The target is an anti-sigma factor antagonist: MIEFESRTTDEGVAVVRPAGRLNMVAAPRLRELLRDVVDGGTTCVVVDLSATDFIDSSGLGALIAGLKAARQAGGDLRIAQPTEQVETVLALTNLNRVLRTHDSVDAAFDGR

The starting binder is a nanobody: EVQLVESGGGVVQPGRSLRLSCAASGFTFSSAWMHWVRQAPGKGLEWIGNIWPQGLINYNPSLKSLVTISRDDSTNTLYLQMNSLRAEDTAIYYCARTYFTDNYDDFNEYWGKGTLVTVSS

The predicted pose of the binder on its target:
């Protein structure tokens, strides 16, 4: 079963950390969580993938939906600390052009 | 119109093997990510695995030794081979397709109606 941790930094950045496998069964929960965060008014979102040991097209779909929502609200969604599997999947799908990755959660919005 | 039609379900004795098929139409099958998911009575959805357009196959680790996913792009058919079936494998088995738009700015998924597999003595 996948678990999600969510918090908001002092700078107003939402940090969402999925722990487990982001497959077709788990991805809808992530999609809903990201939508809820943006609808709640936090439009700068970091998805911390350091505990995500598997992602597929459904997980990527949830991230893309969150990115669209955040950008439509005037913010952005960024990825931090992807595992090797996640990096490989992003490269294979060319979504590393769209979902930029960062080495740390704290640095993801440093340059805005 | 996208269509996914699962077949091959039915009643089967424990310990036997069964192959499910998913006939696909209405989209470019060779370019789609295809998935198998099941739902046992009274339980939530359980992801079985998927197969990518490039041929990458991923399995639920708890099921990896029991199942094999394959695709035949010449017949637009997805397959699930299940071995050493147990009573807990009784479920509705769904195939599903996921697709990113050409711009990768949107994502779609489509589910078949499922096929029932009952593992019973």
């Amino acid at each position: 079963m996948i678990e999600f941790e969510s918090r908001t930094t002092d700078e107003g950045v939402a940090v969402v950390r999925p722990a487990g496998r982001l497959n077709m069964v788990a991805a809808p929960r992530l999609r809903e969580l990201l939508r809820d965060v943006v609808d709640g008014g936090t439009t700068c979102v970091v998805v911390d993938l350091s505990a995500t040991d598997f992602i597929d097209s459904s997980g990527l779909g949830a991230l893309i939906a969150g990115l669209k929502a955040a950008r439509q609200a005037g913010g952005d969604l960024r990825i931090a600390q992807p595992t090797e599997q996640v990096e490989t999947v992003l490269a294979l799908t060319n979504l590393n052009r769209v979902l930029r990755t960062h080495d740390s959660v704290d640095a993801a919005f440093d340059g805005r | 119109e996208v269509q996914l039609v699962e077949s091959g379900g039915g009643v089967v004795q424990p310990g036997r093997s069964l192959r499910l098929s998913c006939a696909a139409s209405g989209f470019t099958f060779s370019s789609a990510w295809m998935h198998w998911v099941r739902q046992a009575p009274g339980k939530g959805l359980e992801w079985i695995g998927n197969i990518w357009p490039q041929g990458l196959i991923n399995y639920n680790p708890s099921l990896k030794s029991l199942v094999t996913i394959s695709r035949d792009d010449s017949t637009n058919t997805l397959y699930l081979q299940m071995n050493s079936l147990r009573a807990e494998d009784t479920a509705i088995y769904y195939c599903a397709r996921t697709y990113f738009t050409d711009n990768y700015d949107d994502f779609n998924e489509y589910w078949g109606k499922g096929t029932l597999v009952t593992v019973s003595s």

The site on the target combines loop residues, including Met24, Phe54 and Asp56, with helical surfaces from Ser57 to Arg71 and around Leu95. Numbering runs sequentially along each chain rather than following an antibody scheme, and mutations always refer to the binder. Every structure and binding outcome here is computed, and none is measured.

What does p.Phe100Ile + p.Glu109Met do in CDR3, where Phe100 rests on target Ser57, Leu60, Gly61 and Leu95, and Glu109 on target Met24? Predicted binding is sharply reduced from the start. No reliable pose emerges, and either mutation could be responsible.

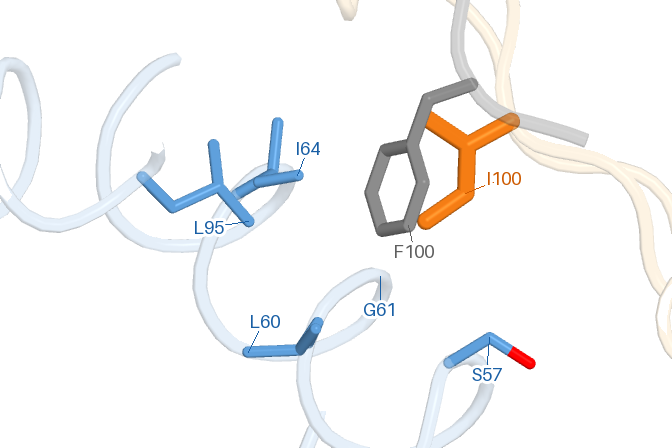
Binder p.Phe100Ile (old side chain gray, new orange) is shown beside target Leu60, Gly61 and Leu95 (blue). Only one of the repeated predictions is pictured each time, with dashes for its possible hydrogen bonds; some don't hold up in repeat predictions, and the text doesn't count them.

How does p.Asn50Tyr fare, replacing a CDR2 residue that hydrogen-bonds to target Asp56? It comes out far behind the start in the prediction. The binder cannot be placed with confidence, perhaps because the larger ring is hard to accommodate in this sequence.

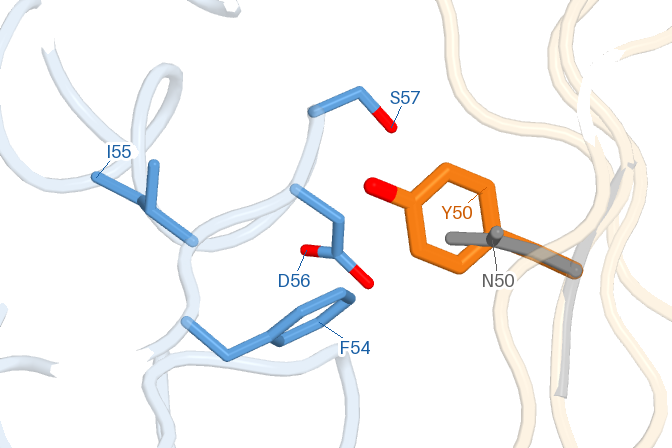
Binder p.Asn50Tyr is overlaid on the earlier pose near target Phe54 and Asp56.

What about p.Asn58Asp, at a CDR2 position lying against target Phe54? Predicted binding is improved, making this the best design so far. Asp58 keeps the same contact with a similar shape. Its negative charge may matter, but the contacts do not explain the gain.

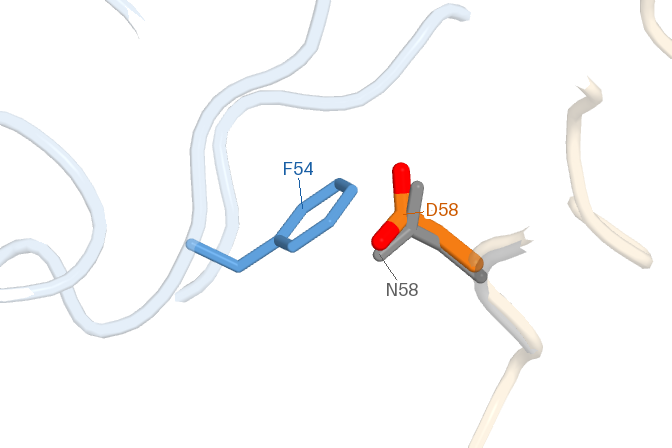
Binder p.Asn58Asp appears beside target Phe54.

What follows from p.Asp105Trp + p.Phe107Tyr in CDR3, where Asp105 grazes target Ile64 and Lys68, and Phe107 covers target Ser57, Ser58 and Gly61? The pair is predicted to stabilize the complex and is carried forward. Trp105 lies against target Leu67, Lys68 and Arg71, with a backbone hydrogen bond to Lys68. Tyr107 keeps the old contacts, while binder Trp33 loses target Thr93. The broad indole plausibly suits leucine and the long hydrocarbon stems of lysine and arginine, though this design cannot separate the two mutations.

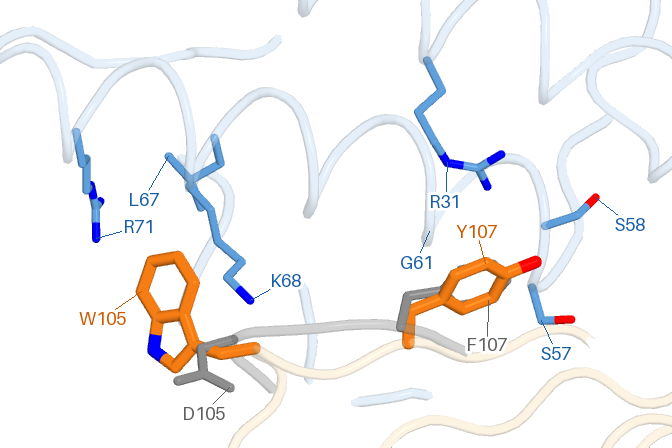
Binder p.Asp105Trp + p.Phe107Tyr is shown with target Ser58, Leu67, Lys68 and Arg71.

How does p.Asn50Tyr behave in this new background, again replacing a hydrogen-bond partner of target Asp56? It is far inferior by the score to the best design so far. The ring now settles against target Phe54 and Asp56, but that packing may not repay the lost bond.

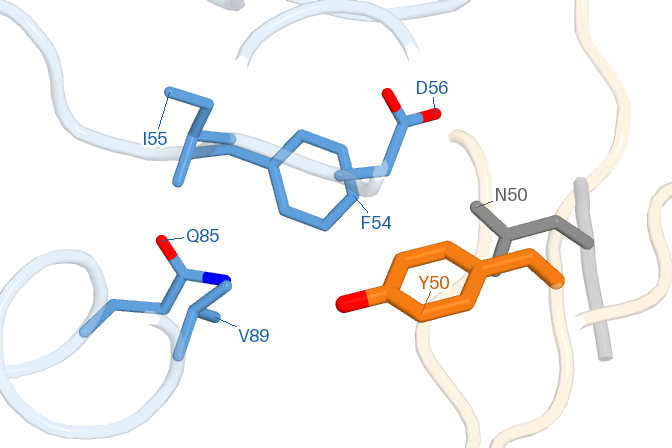
Binder p.Asn50Tyr appears with target Phe54, Asp56 and Val89.

And p.Asn50Tyr + p.Leu56Arg, which also changes a CDR2 leucine with no steady target contact? This design comes out ahead in the prediction, and both mutations stay. Tyr50 meets target Asp56 and Ser57, while Arg56 only brushes target Leu92. Binder His35 gains contact with target Asp56 as binder Trp33 loses it, and binder Trp47 and Tyr107 gain hydrogen bonds to target Asp56 and Ser58, respectively. Arg56 is the only difference from the previous design, so it may act indirectly, by changing how the interface settles.

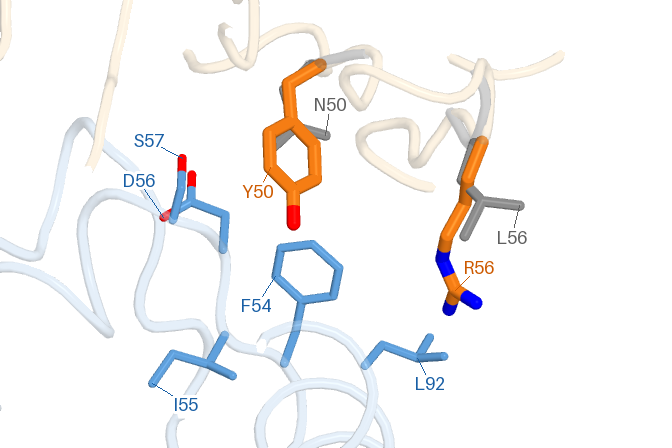
Binder p.Asn50Tyr + p.Leu56Arg is drawn with target Asp56, Ser57 and Leu92.

What happens with p.Thr101Ser + p.Tyr104Leu + p.Asn108Asp, three CDR3 positions of which only Tyr104 steadily touches the target, at Leu95? The trio is expected to enhance affinity and joins the best design so far. Leu104 reaches target Asn94, Leu95 and Val98, while the other two still make no lasting contact. Leucine may fit this largely hydrophobic patch better, but its contribution is not isolated.

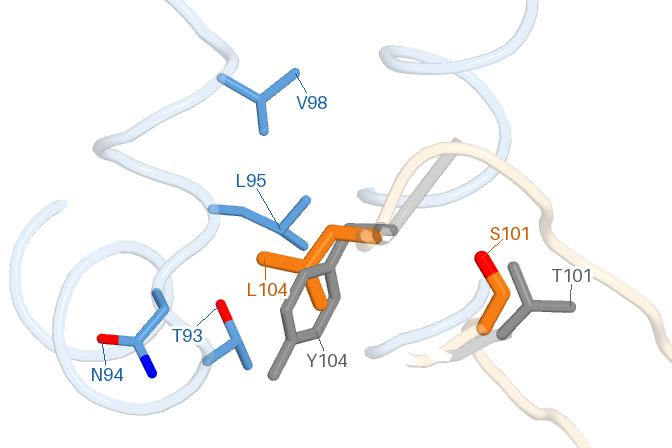
Binder p.Thr101Ser + p.Tyr104Leu is shown with target Asn94, Leu95 and Val98.

What does p.Tyr50Arg do where the ring meets target Asp56 and Ser57? It is predicted to destabilize the complex greatly. No convincing pose remains, suggesting that a nearby acid is not enough to accommodate a long, positive side chain.

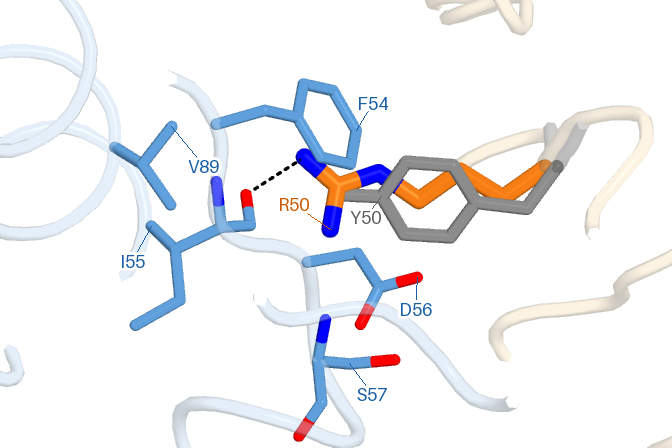
Binder p.Tyr50Arg appears near target Asp56 and Ser57.

How about p.Arg56Ile + p.Asp58Asn + p.Leu104Tyr, at residues that respectively skim target Leu92, touch target Phe54 and cover the target's Leu95 patch? Predicted binding is greatly reduced, with no dependable pose. Two mutations reverse parts of earlier gains, but the blame cannot be divided.

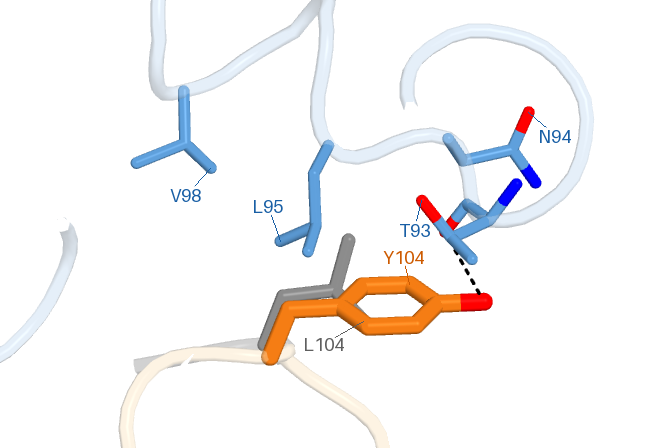
Binder p.Leu104Tyr is drawn with target Asn94, Leu95 and Val98.

What does p.Trp105Asp do alone, removing the ring that spans target Leu67, Lys68, Arg71 and Val98? The design falls far behind in the prediction. Asp105 makes only glancing contact with target Ile64 and Lys68. This isolates position 105, where broad packing appears to be worth more than a negative charge near basic residues.

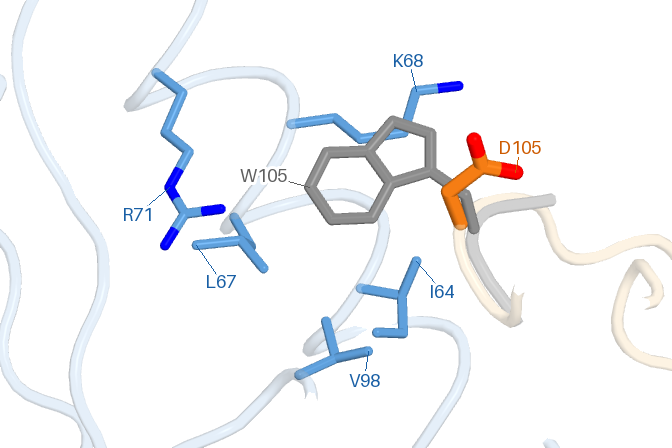
Binder p.Trp105Asp is shown beside target Leu67, Lys68 and Arg71.

What comes of p.His35Leu + p.Trp105Ser, replacing that same ring and a CDR1 histidine that touches target Met24 and Asp56 and hydrogen-bonds to target Ser57? By the score, it is far inferior. The binder has no reliable placement, possibly because it gives up both polar bonding and aromatic surface.

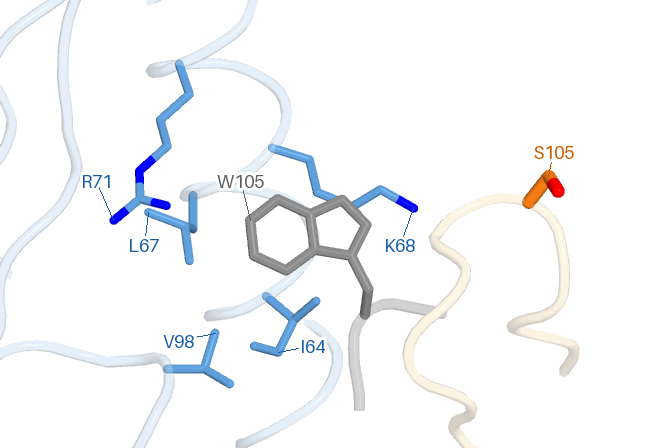
Binder p.Trp105Ser is overlaid on the earlier pose near target Leu67, Lys68 and Arg71.

Where does p.Trp105Asp + p.Tyr107Phe land, removing the indole beside target Lys68 and the hydroxyl of a tyrosine hydrogen-bonded to target Ser58? It comes out behind the best design so far in the prediction. Asp105 scarcely reaches the target, Phe107 covers target Ser57, Ser58 and Gly61, and binder Thr98 gains contact with Ser58. The loss is milder than with p.Trp105Asp alone, so the hydroxyl seems dispensable here.

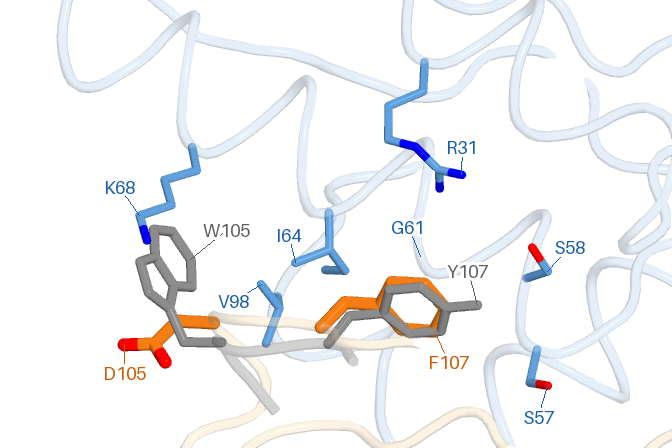
Binder p.Trp105Asp + p.Tyr107Phe appears with target Ser58, Gly61 and Lys68.

What about p.Ala96Leu + p.Tyr107Asn in CDR3, where Ala96 touches target Met24 and Tyr107 lies over target Ser58 and Gly61? The pair is expected to reduce affinity steeply, and yields no trustworthy pose. Leucine may crowd the methionine, or asparagine may cover too little of the helix.

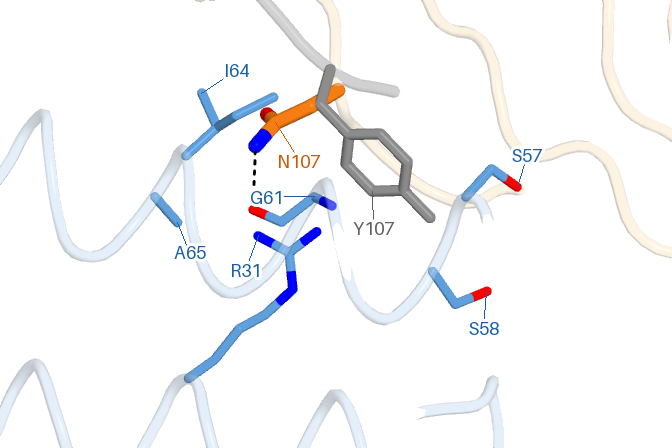
Binder p.Tyr107Asn is drawn beside target Ser58 and Gly61.

How does p.Tyr50Asn + p.Trp105Asp fare, exchanging the rings at target Asp56 and Lys68 for the starting residues? Predicted binding is reduced. Both smaller residues make only faint contact. Binder His35 loses target Asp56, and binder Tyr107 and Glu109 lose their hydrogen bonds to target Ser58, although Glu109 gains a salt bridge to target Arg31. The drop is smaller than with p.Trp105Asp alone, again suggesting that the value of Tyr50 depends on context.

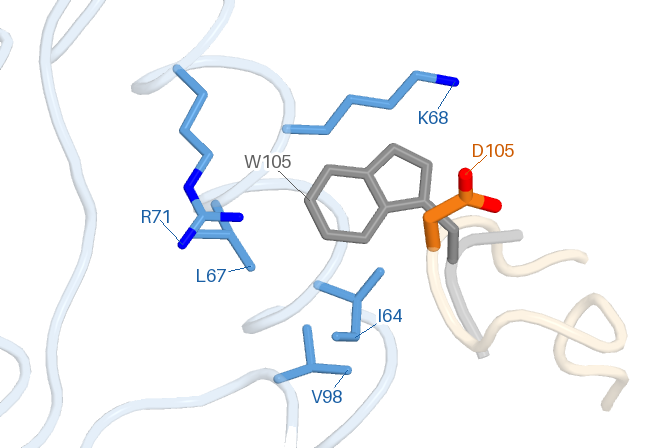
Binder p.Trp105Asp appears near target Ile64 and Lys68.

What does p.Trp52Tyr + p.Tyr107Gln do, with CDR2's Trp52 resting on target Val89, Leu92 and Thr93, and Tyr107 on target Ser58 and Gly61? It is predicted to destabilize the complex severely, leaving the pose uncertain. Lost aromatic surface at either position could explain this.

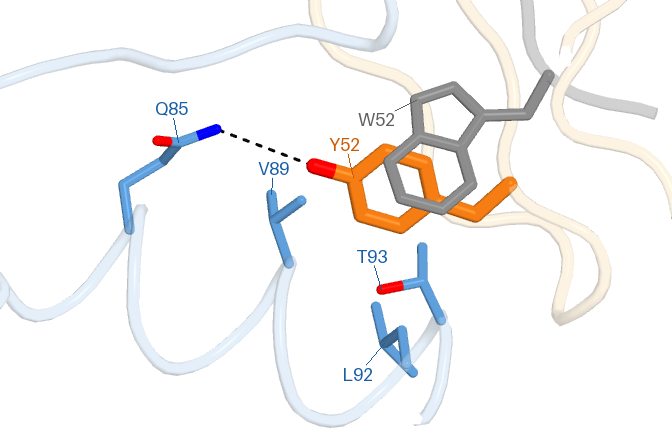
Binder p.Trp52Tyr is shown with target Val89, Leu92 and Thr93.

And p.Trp33Leu + p.Glu109His, where CDR1's Trp33 touches target Ser57, and Glu109 meets target Met24 and hydrogen-bonds to target Ser58? This design is much inferior by the score. Without a credible pose, the contacts cannot say why.

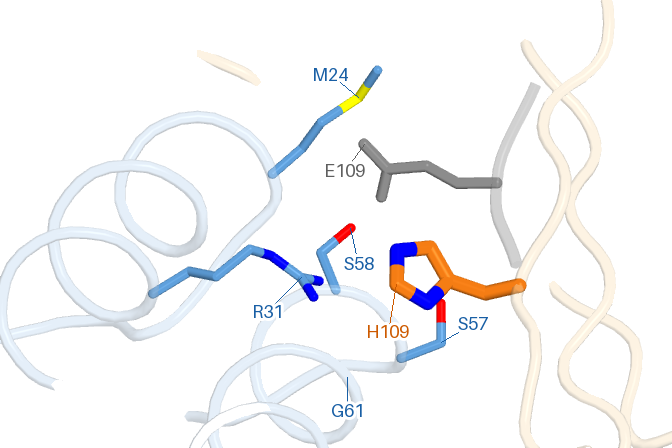
Binder p.Glu109His is drawn near target Met24, Arg31 and Ser58.

What happens with p.Trp105Tyr + p.Glu109Asp, shrinking both the ring beside target Lys68 and the acid bonded to target Ser58? Predicted binding is essentially unchanged, so the best design so far stays. Tyr105 touches only target Val98, and Asp109 keeps the glutamate's contacts. Binder Tyr107 leaves target Ser58 to hydrogen-bond with target Arg31, and binder Thr98 gains packing against target Ser57. These shifts may offset the smaller ring's lost contacts.

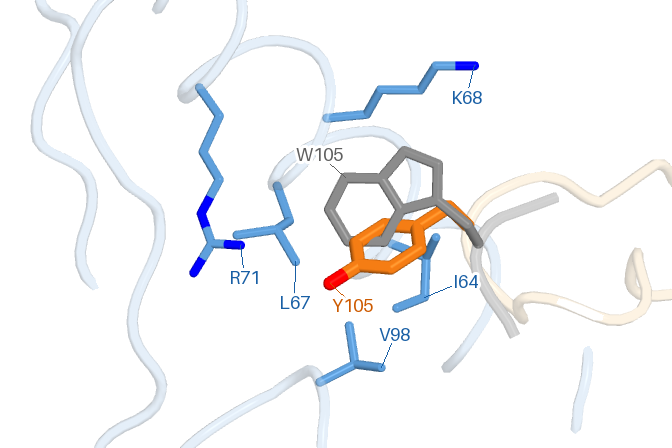
Binder p.Trp105Tyr appears with target Leu67, Lys68 and Val98.

The overall best design carries p.Asn50Tyr + p.Leu56Arg + p.Asn58Asp + p.Thr101Ser + p.Tyr104Leu + p.Asp105Trp + p.Phe107Tyr + p.Asn108Asp. It is far superior to the start by the score, with a confidently modelled interface.

Its sequence is: EVQLVESGGGVVQPGRSLRLSCAASGFTFSSAWMHWVRQAPGKGLEWIGYIWPQGRIDYNPSLKSLVTISRDDSTNTLYLQMNSLRAEDTAIYYCARTYFSDNLWDYDEYWGKGTLVTVSS

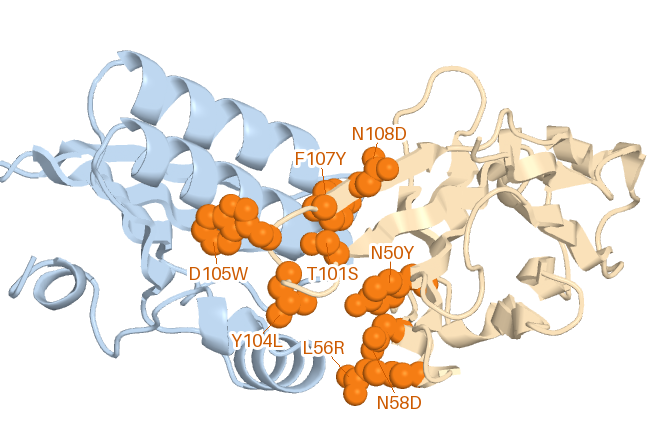
The final complex shows the target in pale blue and the binder in pale orange, with side chains that differ from the start as orange spheres.

For this target, the predictions most clearly favor a large aromatic at binder position 105, facing target Leu67, Lys68, Arg71 and Val98. They also favor aspartate at 58 beside target Phe54, and tyrosine at 50 beside target Asp56 when binder Arg56 accompanies it. Combined mutations give weaker support to leucine at 104 and tryptophan at 52 on hydrophobic patches, and to rings at 100 and 107 over target Gly61.

Around these, the modelled binder surrounds target Met24 with His35, Trp47, Ala96 and Trp111, hydrogen-bonds to target Asp56, Ser57 and Ser58, and pairs its Asp106 with target Lys68. The predictions favor preserving that network and avoiding arginine at 50, aspartate at 105, and combinations that trade interface rings for non-aromatic side chains.